The target was a DUF1971 domain-containing protein from Alphaproteobacteria.

Target sequence: MLNTFPNNLVRYSETSVFNEDTVPEGLQRNHKTKPGVWAKAVVTRGSIDYILEDTPEDVLRVDAGNFALIEPEVPHHVRVTGEVTFQLEFYRAQNT

Starting minibinder sequence: MSEEEEKDLFNAFNKLVETFKRLVKILKKRGKELSDGEYRMLMMMAEMMAEMMEEMLRMLMEE

Predicted structure:
């Protein structure tokens, strides 16, 4: 359910797929994206927890086949507790 | 950073991630077949690669 994802965004890059052994630790610590940069954490096997730093008690578990929407400049982190496969897709407004 | 430079950095980051995955597999699957010196060297290389991945991702995601 994408309630805030603007219609004018285009995917400009994506990471290689991470697993539980290769997830960068920075994704699992408080961080945020640059202004104007949206991302999707797309899960293809297992699950991740997506946690907003302002409401850390509200854990969003993202299962395979689903994604977490990452809004620009919003502090968050990912938590990996088991076997997982996921990657990041990055989006921004297309310049014309 | 220009869009071209950004794309080049993403590409380099992704290649580093793929190489890191291979190194992790070697350490997990064949670690017992390595000499102590070989194992320590590869672990040090893996740590360095993880640090490089962290910095590159920070440059790509954060200000």

All structures and binding outcomes described here were computed, and none was measured.

## Round 1

The binder received M53→Q and E63→R. M53, in helix 2, only grazed target T22 and P24, and the terminal E63 brushed target K34. Predicted binding was essentially unchanged, so the starting design remained the parent, the best design so far. Q53 kept the same marginal contacts and R63 found no lasting partner, suggesting that neither position contributed much here.

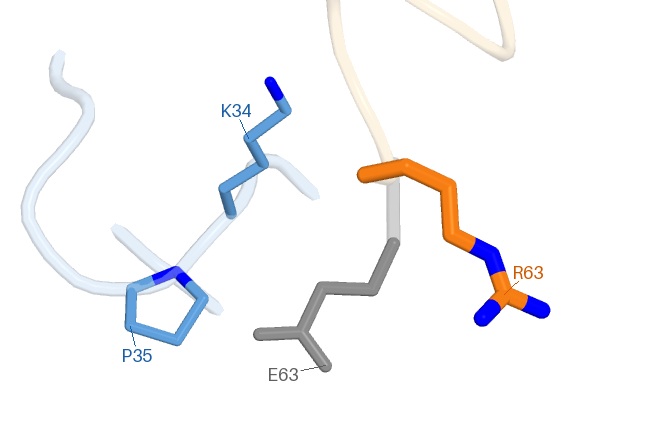
E63→R near target K34 and P35, with the old side chain gray, the new one orange and target residues blue. Each close-up shows one of several predicted models, with close polar atoms joined by dashes; the discussion ignores those that don't recur across predictions.

## Round 2

F10→L, L57→A and L60→V were combined. Binder F10, in helix 1, rested against target S13 and F90; in helix 2, L57 lay against target P24 and L27, while L60 skimmed target K34. The set was predicted to impair binding severely and was discarded. No reliable complex emerged. Shrinking three hydrophobic side chains probably removed too much packing, although their individual effects could not be separated.

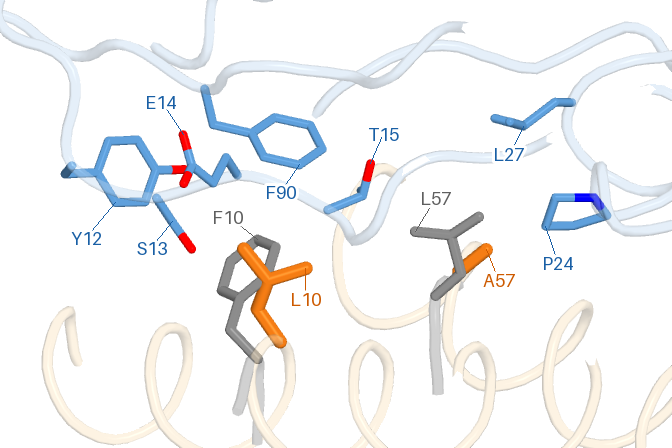
F10→L and L57→A with target S13, P24, L27 and F90.

## Round 3

The replacements were K21→Q and E54→D. Binder K21 touched target T22 and hydrogen-bonded to the target V17 backbone. Binder E54 bonded to the backbone of target E25 and G26 and formed a salt bridge with target R29.

The pair was predicted to improve binding and gave a new parent. Q21 retained only the T22 contact, and D54 only the G26 hydrogen bond. The contacts did not explain the gain, though shorter side chains may cost less flexibility to hold in place.

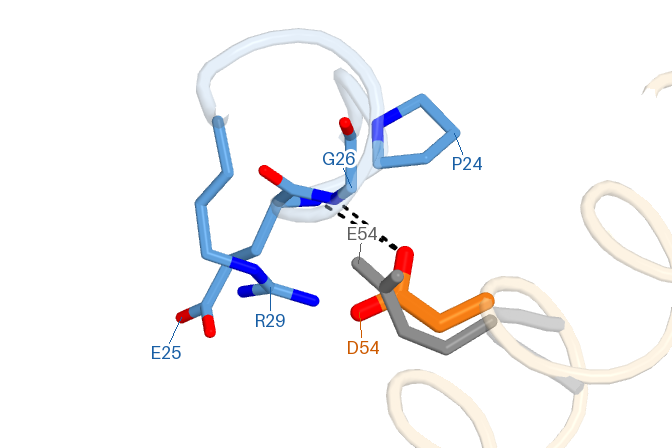
E54→D beside target E25, G26 and R29.

## Round 4

E6→Q was paired with L60→R. Binder E6, early in helix 1, leaned on target Y12 and formed a salt bridge with target R92; L60 had only its slight contact with target K34. Predicted binding deteriorated sharply, and the parent was kept. The binder could not be placed with confidence. Glutamine cannot form a salt bridge, and arginine added positive charge near a target lysine, so either could have contributed.

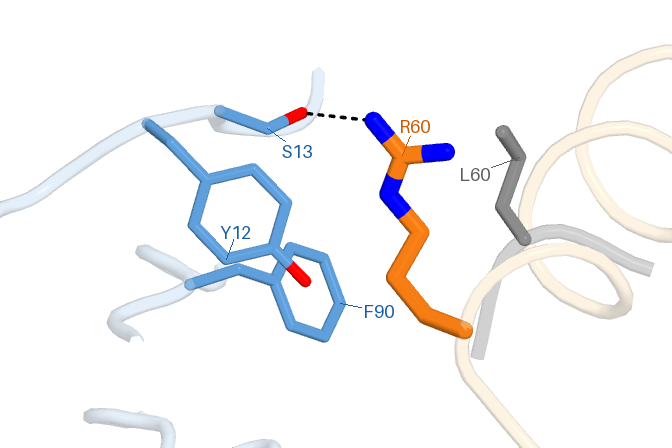
L60→R with target Y12, S13 and F90.

## Round 5

E6→D shortened the binder's partner for target Y12 and R92, while K28→G removed a helix 1 side chain that formed a salt bridge with target D21. Together they were predicted to impair binding greatly and were dropped.

D6 only grazed target K34 and R92, and binder E3 took up the R92 salt bridge. G28 made no persistent contact, and binder V24 also left D21, although Q21 gained a bond to the target V17 backbone. Aspartate was probably too short, and glycine may also have loosened the helix.

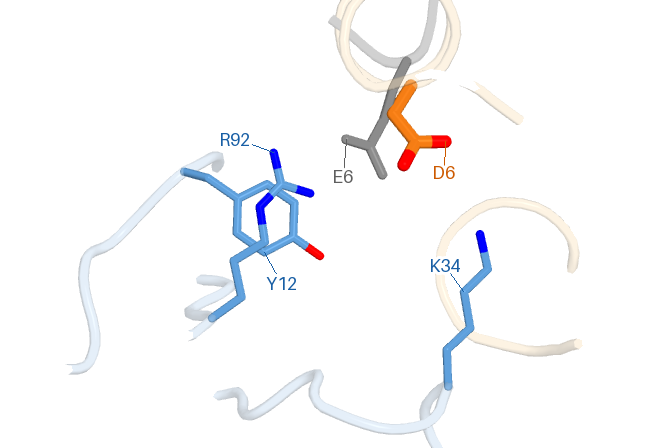
E6→D with target Y12, K34 and R92.

## Round 6

This round introduced E3→Y, F20→W and L60→K. Binder E3 and L60 lightly touched target R92 and K34, respectively, and F20 sat against target T22. A large loss of binding was predicted, so the parent stood.

Y3 settled against target Y12 and R92, and binder E6 lost both. W20 disengaged, while K60 reached target Y12 and F90 and bonded backbone to backbone with K34. The rearrangement suggested a shifted binder whose new contacts did not repay those lost.

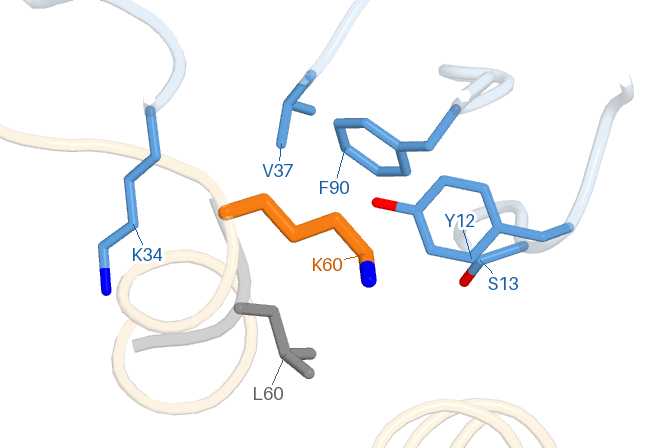
L60→K among target Y12, K34 and F90.

## Round 7

F13→N, V17→L and F20→K altered one face of helix 1. Binder F13 had contacted target T15 and F18, binder V17 target S16 and F18, and binder F20 target T22. The combination was predicted to impair binding severely and was rejected. Modelling gave no dependable arrangement. Exchanging two aromatic rings for polar groups plausibly stripped the hydrophobic cover from this target loop.

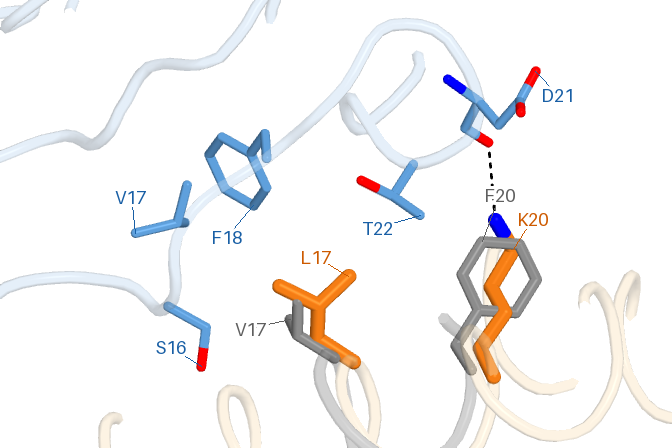
V17→L and F20→K facing target S16, F18 and T22.

## Round 8

F10→H, N14→Y and L57→M were tested together. Binder F10 adjoined target S13 and F90, and L57 target P24 and L27. Binder N14 hydrogen-bonded to the backbone of target E14 and S16. Predicted binding fell far below that of the parent, which was retained.

H10 bonded to S13 but left F90, and M57 kept the leucine's partners. Y14 lay along target E14 to S16 without hydrogen bonds, and binder E18 lost its bond to S16. A bulky ring probably could not replace the small amide's fit to exposed backbone.

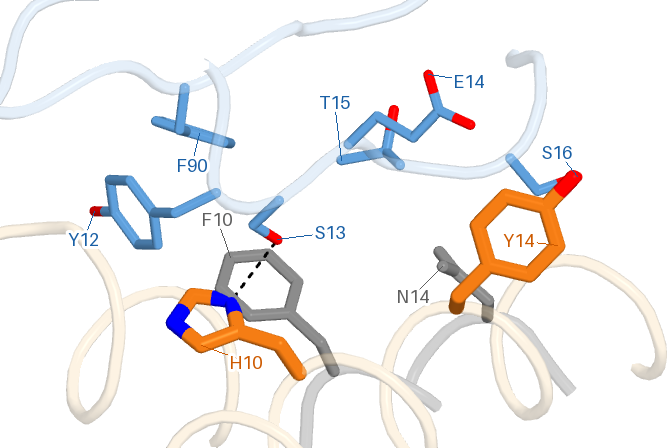
N14→Y and F10→H with target S13, E14, S16 and F90.

## Round 9

Q21→T was combined with M61→V. Binder Q21 touched target T22. M61, at the end of helix 2, contacted target L27, H31, T33 and F90 and bonded backbone to backbone with K34.

These replacements were predicted to improve binding, and both passed into the parent. T21 still met T22, while V61 kept only F90 and the K34 bond. Contacts alone did not account for the gain; a compact valine may have seated the backbone more comfortably, but threonine could also have been responsible.

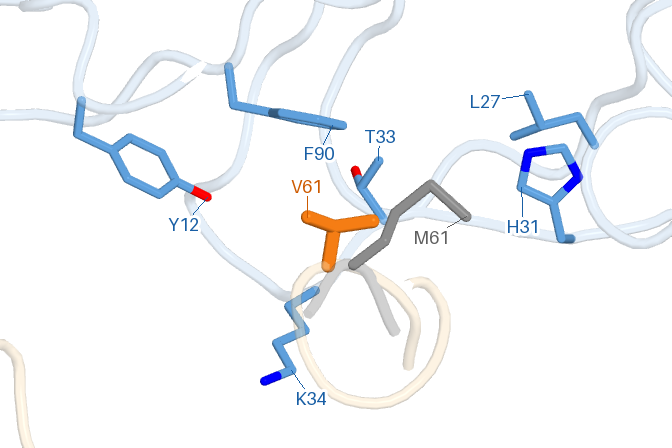
M61→V near target L27, H31, K34 and F90.

## Round 10

The binder received E6→R, K28→G and R58→K. E6 and K28 formed salt bridges with target R92 and D21, respectively, and R58 lay near the similarly charged target R29. The set was predicted to impair binding and was not kept. R6 now confronted R92 with a positive charge, G28 lost D21, and K58 remained near R29. Forfeiting the salt bridges at both ends of helix 1 was the likely cause.

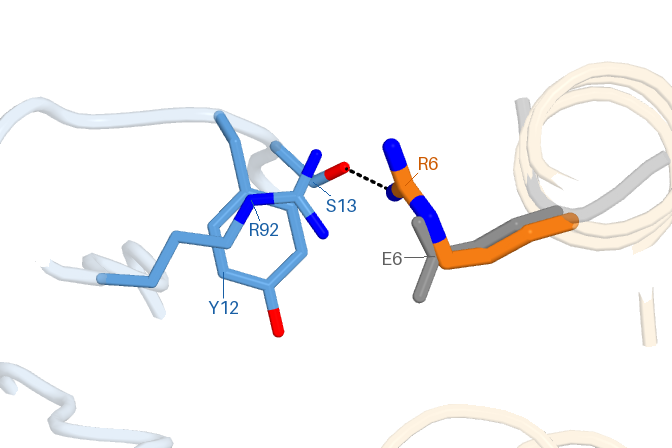
E6→R with target Y12 and R92.

## Round 11

K29→Y, M56→I and E63→Q came next. Binder K29 and M56 had no stable contact with the target. In this parent, E63 held target K32 through a backbone hydrogen bond and a salt bridge but lay close to the acidic target E73.

Predicted binding improved, and all three were carried forward. Q63 preserved the backbone bond and packing with K32, giving up both the salt bridge and the repulsion from E73. That trade may have helped, as may indirect effects of Y29 and I56, which stayed off the interface.

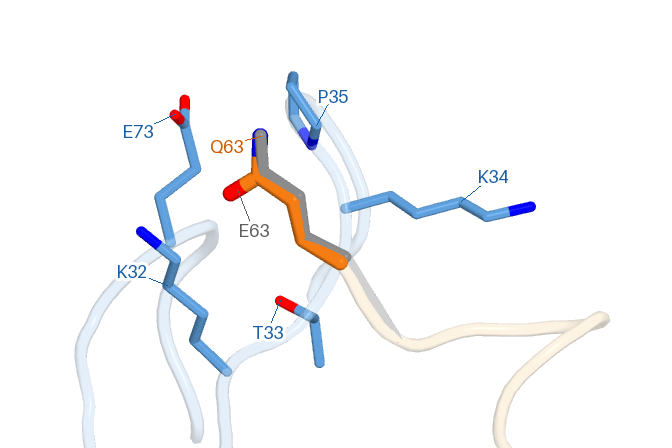
E63→Q beside target K32 and E73.

## Round 12

F13→Y was paired with M59→A. Binder F13 lay against target T15 and F18, and M59 hydrogen-bonded to target K34 through its backbone. The prediction showed no appreciable change in binding, leaving the parent in place. Y13 kept T15 but not F18, and binder D54 gained a salt bridge with target R29, perhaps in compensation. A59 preserved the K34 bond, as expected of an interaction needing no side chain.

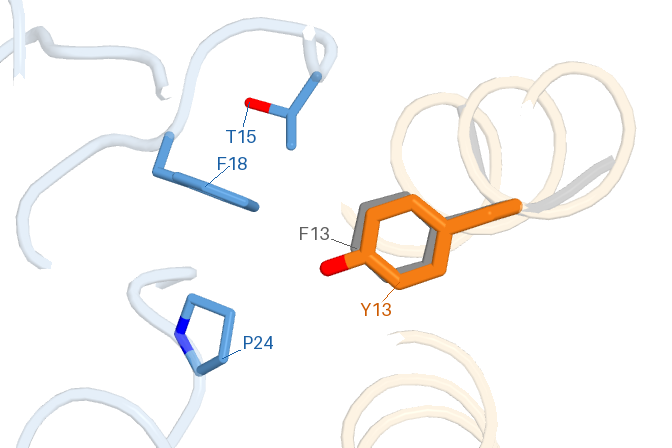
F13→Y with target T15 and F18.

## Round 13

The replacements were L57→Y and V61→I. Binder L57 contacted target L27, while V61 met target F90 and the K34 backbone. They were predicted to impair binding, and neither was retained.

Y57 instead hydrogen-bonded to target H31 and reached L88, and I61 added target T33. Binder E6 lost target Y12 and D54 lost its bond to target E25, although new salt bridges formed elsewhere. The added bulk may have pushed the helices out of their preferred position.

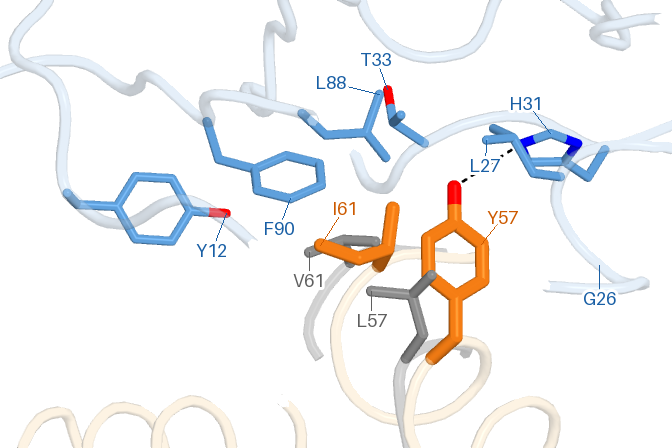
V61→I and L57→Y among target L27, H31, T33, L88 and F90.

## Round 14

F20→L accompanied D54→N. Binder F20 touched target T22, and D54 now bonded to the backbone of target E25 and G26, close to the negative charge of E25. Binding was predicted to stay about level, and the parent was unchanged. L20 maintained the T22 contact, and N54 kept the hydrogen bonds without the repulsion. Position 20 therefore appeared not to need a ring, nor position 54 a charge.

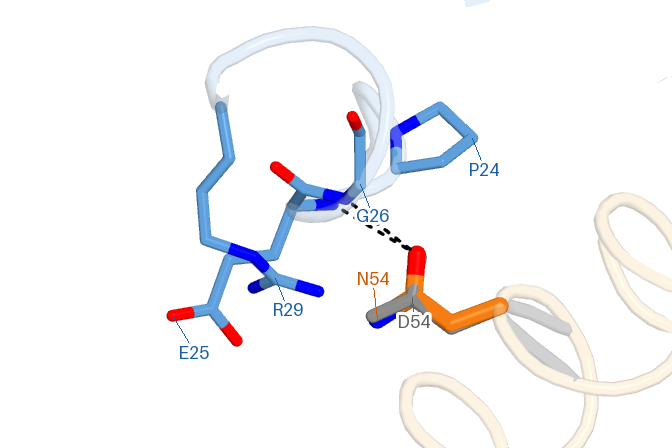
D54→N beside target E25 and G26.

## Round 15

V17→H, D54→K and L60→Q were made together. Binder V17 nestled against target S16 and F18, D54 bonded to the target E25 and G26 backbone, and L60 skimmed target K34. Severely impaired binding was predicted, and the variant was set aside. No credible binding mode was found. Histidine may have crowded F18, and lysine could neither accept the backbone hydrogen bonds nor be expected to favor nearby target R29.

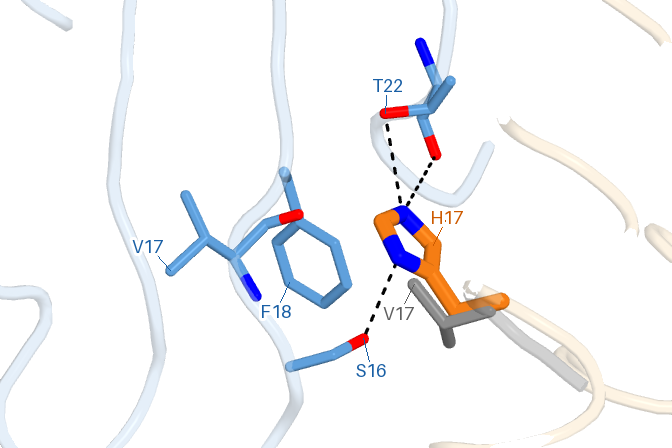
V17→H facing target S16 and F18.

## Round 16

This round combined N14→Q, L57→V and L60→M. Binder N14 bonded to the target E14 and S16 backbone, L57 met target L27, and L60 lay at the fringe of target K34. Though chemically conservative, the replacements were predicted to impair binding greatly and were discarded. The complex could not be modelled reliably. A longer amide may have missed its backbone partners, and valine may have fallen short of L27.

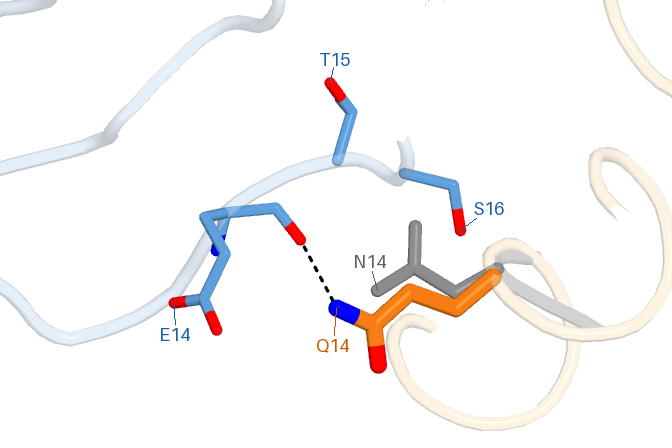
N14→Q along target E14, T15 and S16.

## Round 17

E6→Q was tried with L60→P. Binder E6 engaged target Y12 and R92, whereas L60 scarcely reached target K34. Predicted binding again dropped steeply, and the parent was kept. No trustworthy placement was obtained. Besides the loss of the charge facing R92, proline probably distorted helix 2 between residues 59 and 61, whose backbones held K34.

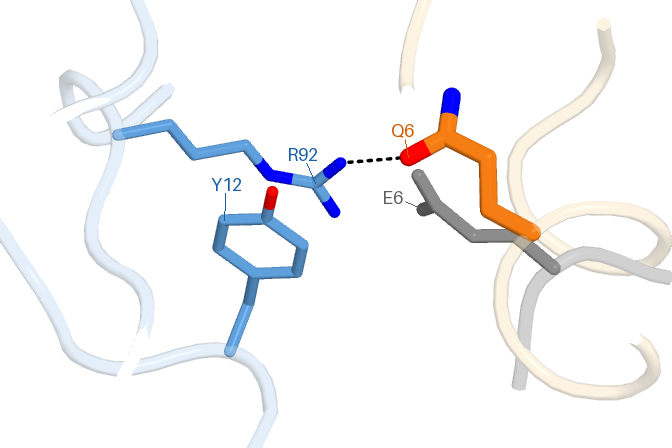
E6→Q with target Y12 and R92.

## Round 18

E62→L and Q63→E altered the binder's tail, where E62 touched target H31 and Q63 held target K32. The pair left predicted binding much the same and was not adopted. L62 still met H31, and E63 kept the K32 backbone bond while also touching target K34 and P35; binder M59 lost its K34 bond. The tail seemed tolerant, which cautioned against crediting round 11 to glutamine alone.

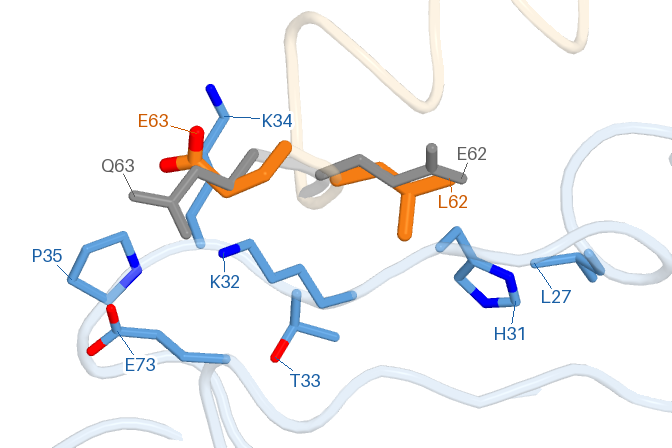
Q63→E and E62→L with target H31, K32, K34 and P35.

## Final design and target preferences

The best design came from round 11 and carried K21→T, K29→Y, E54→D, M56→I, M61→V and E63→Q. It was predicted to bind far better than the starting design, with a confidently modelled interface.

Final sequence: MSEEEEKDLFNAFNKLVETFTRLVKILKYRGKELSDGEYRMLMMMAEMMAEMMDEILRMLVEQ

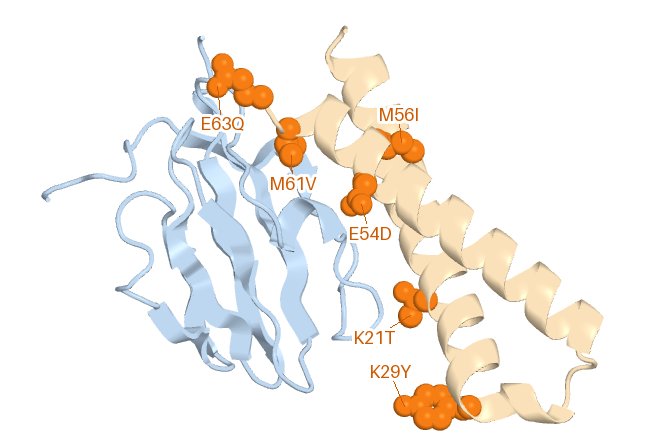
The final complex, with the target pale blue, the binder pale orange and side chains differing from the start as orange spheres.

Because replacements always came in groups, preferences at single positions were inferences. On helix 1, the predictions favored glutamate at 6 for target R92, phenylalanine at 10 against target F90, and asparagine at 14 for the target E14 and S16 backbone. They also favored an aromatic residue at 13 and valine at 17 beside target T15 to F18, phenylalanine or leucine at 20 and threonine at 21 against target T22, and lysine at 28 for target D21.

On helix 2 and the tail, they favored a short hydrogen-bond acceptor at 54 for target E25 and G26, leucine at 57 against target L27, and a compact valine at 61 against target F90. The backbone at 59, 61 and 63 held target K34 and K32, with some freedom in the side chains at 59, 62 and 63.

The predictions disfavored designs that lost the salt bridges of helix 1, enlarged N14, made the hydrophobic face polar or resized L57. Every variant replacing binder L60 also fared far worse despite its slight target contact, so that leucine, which may support the binder's own fold, appeared safest left intact.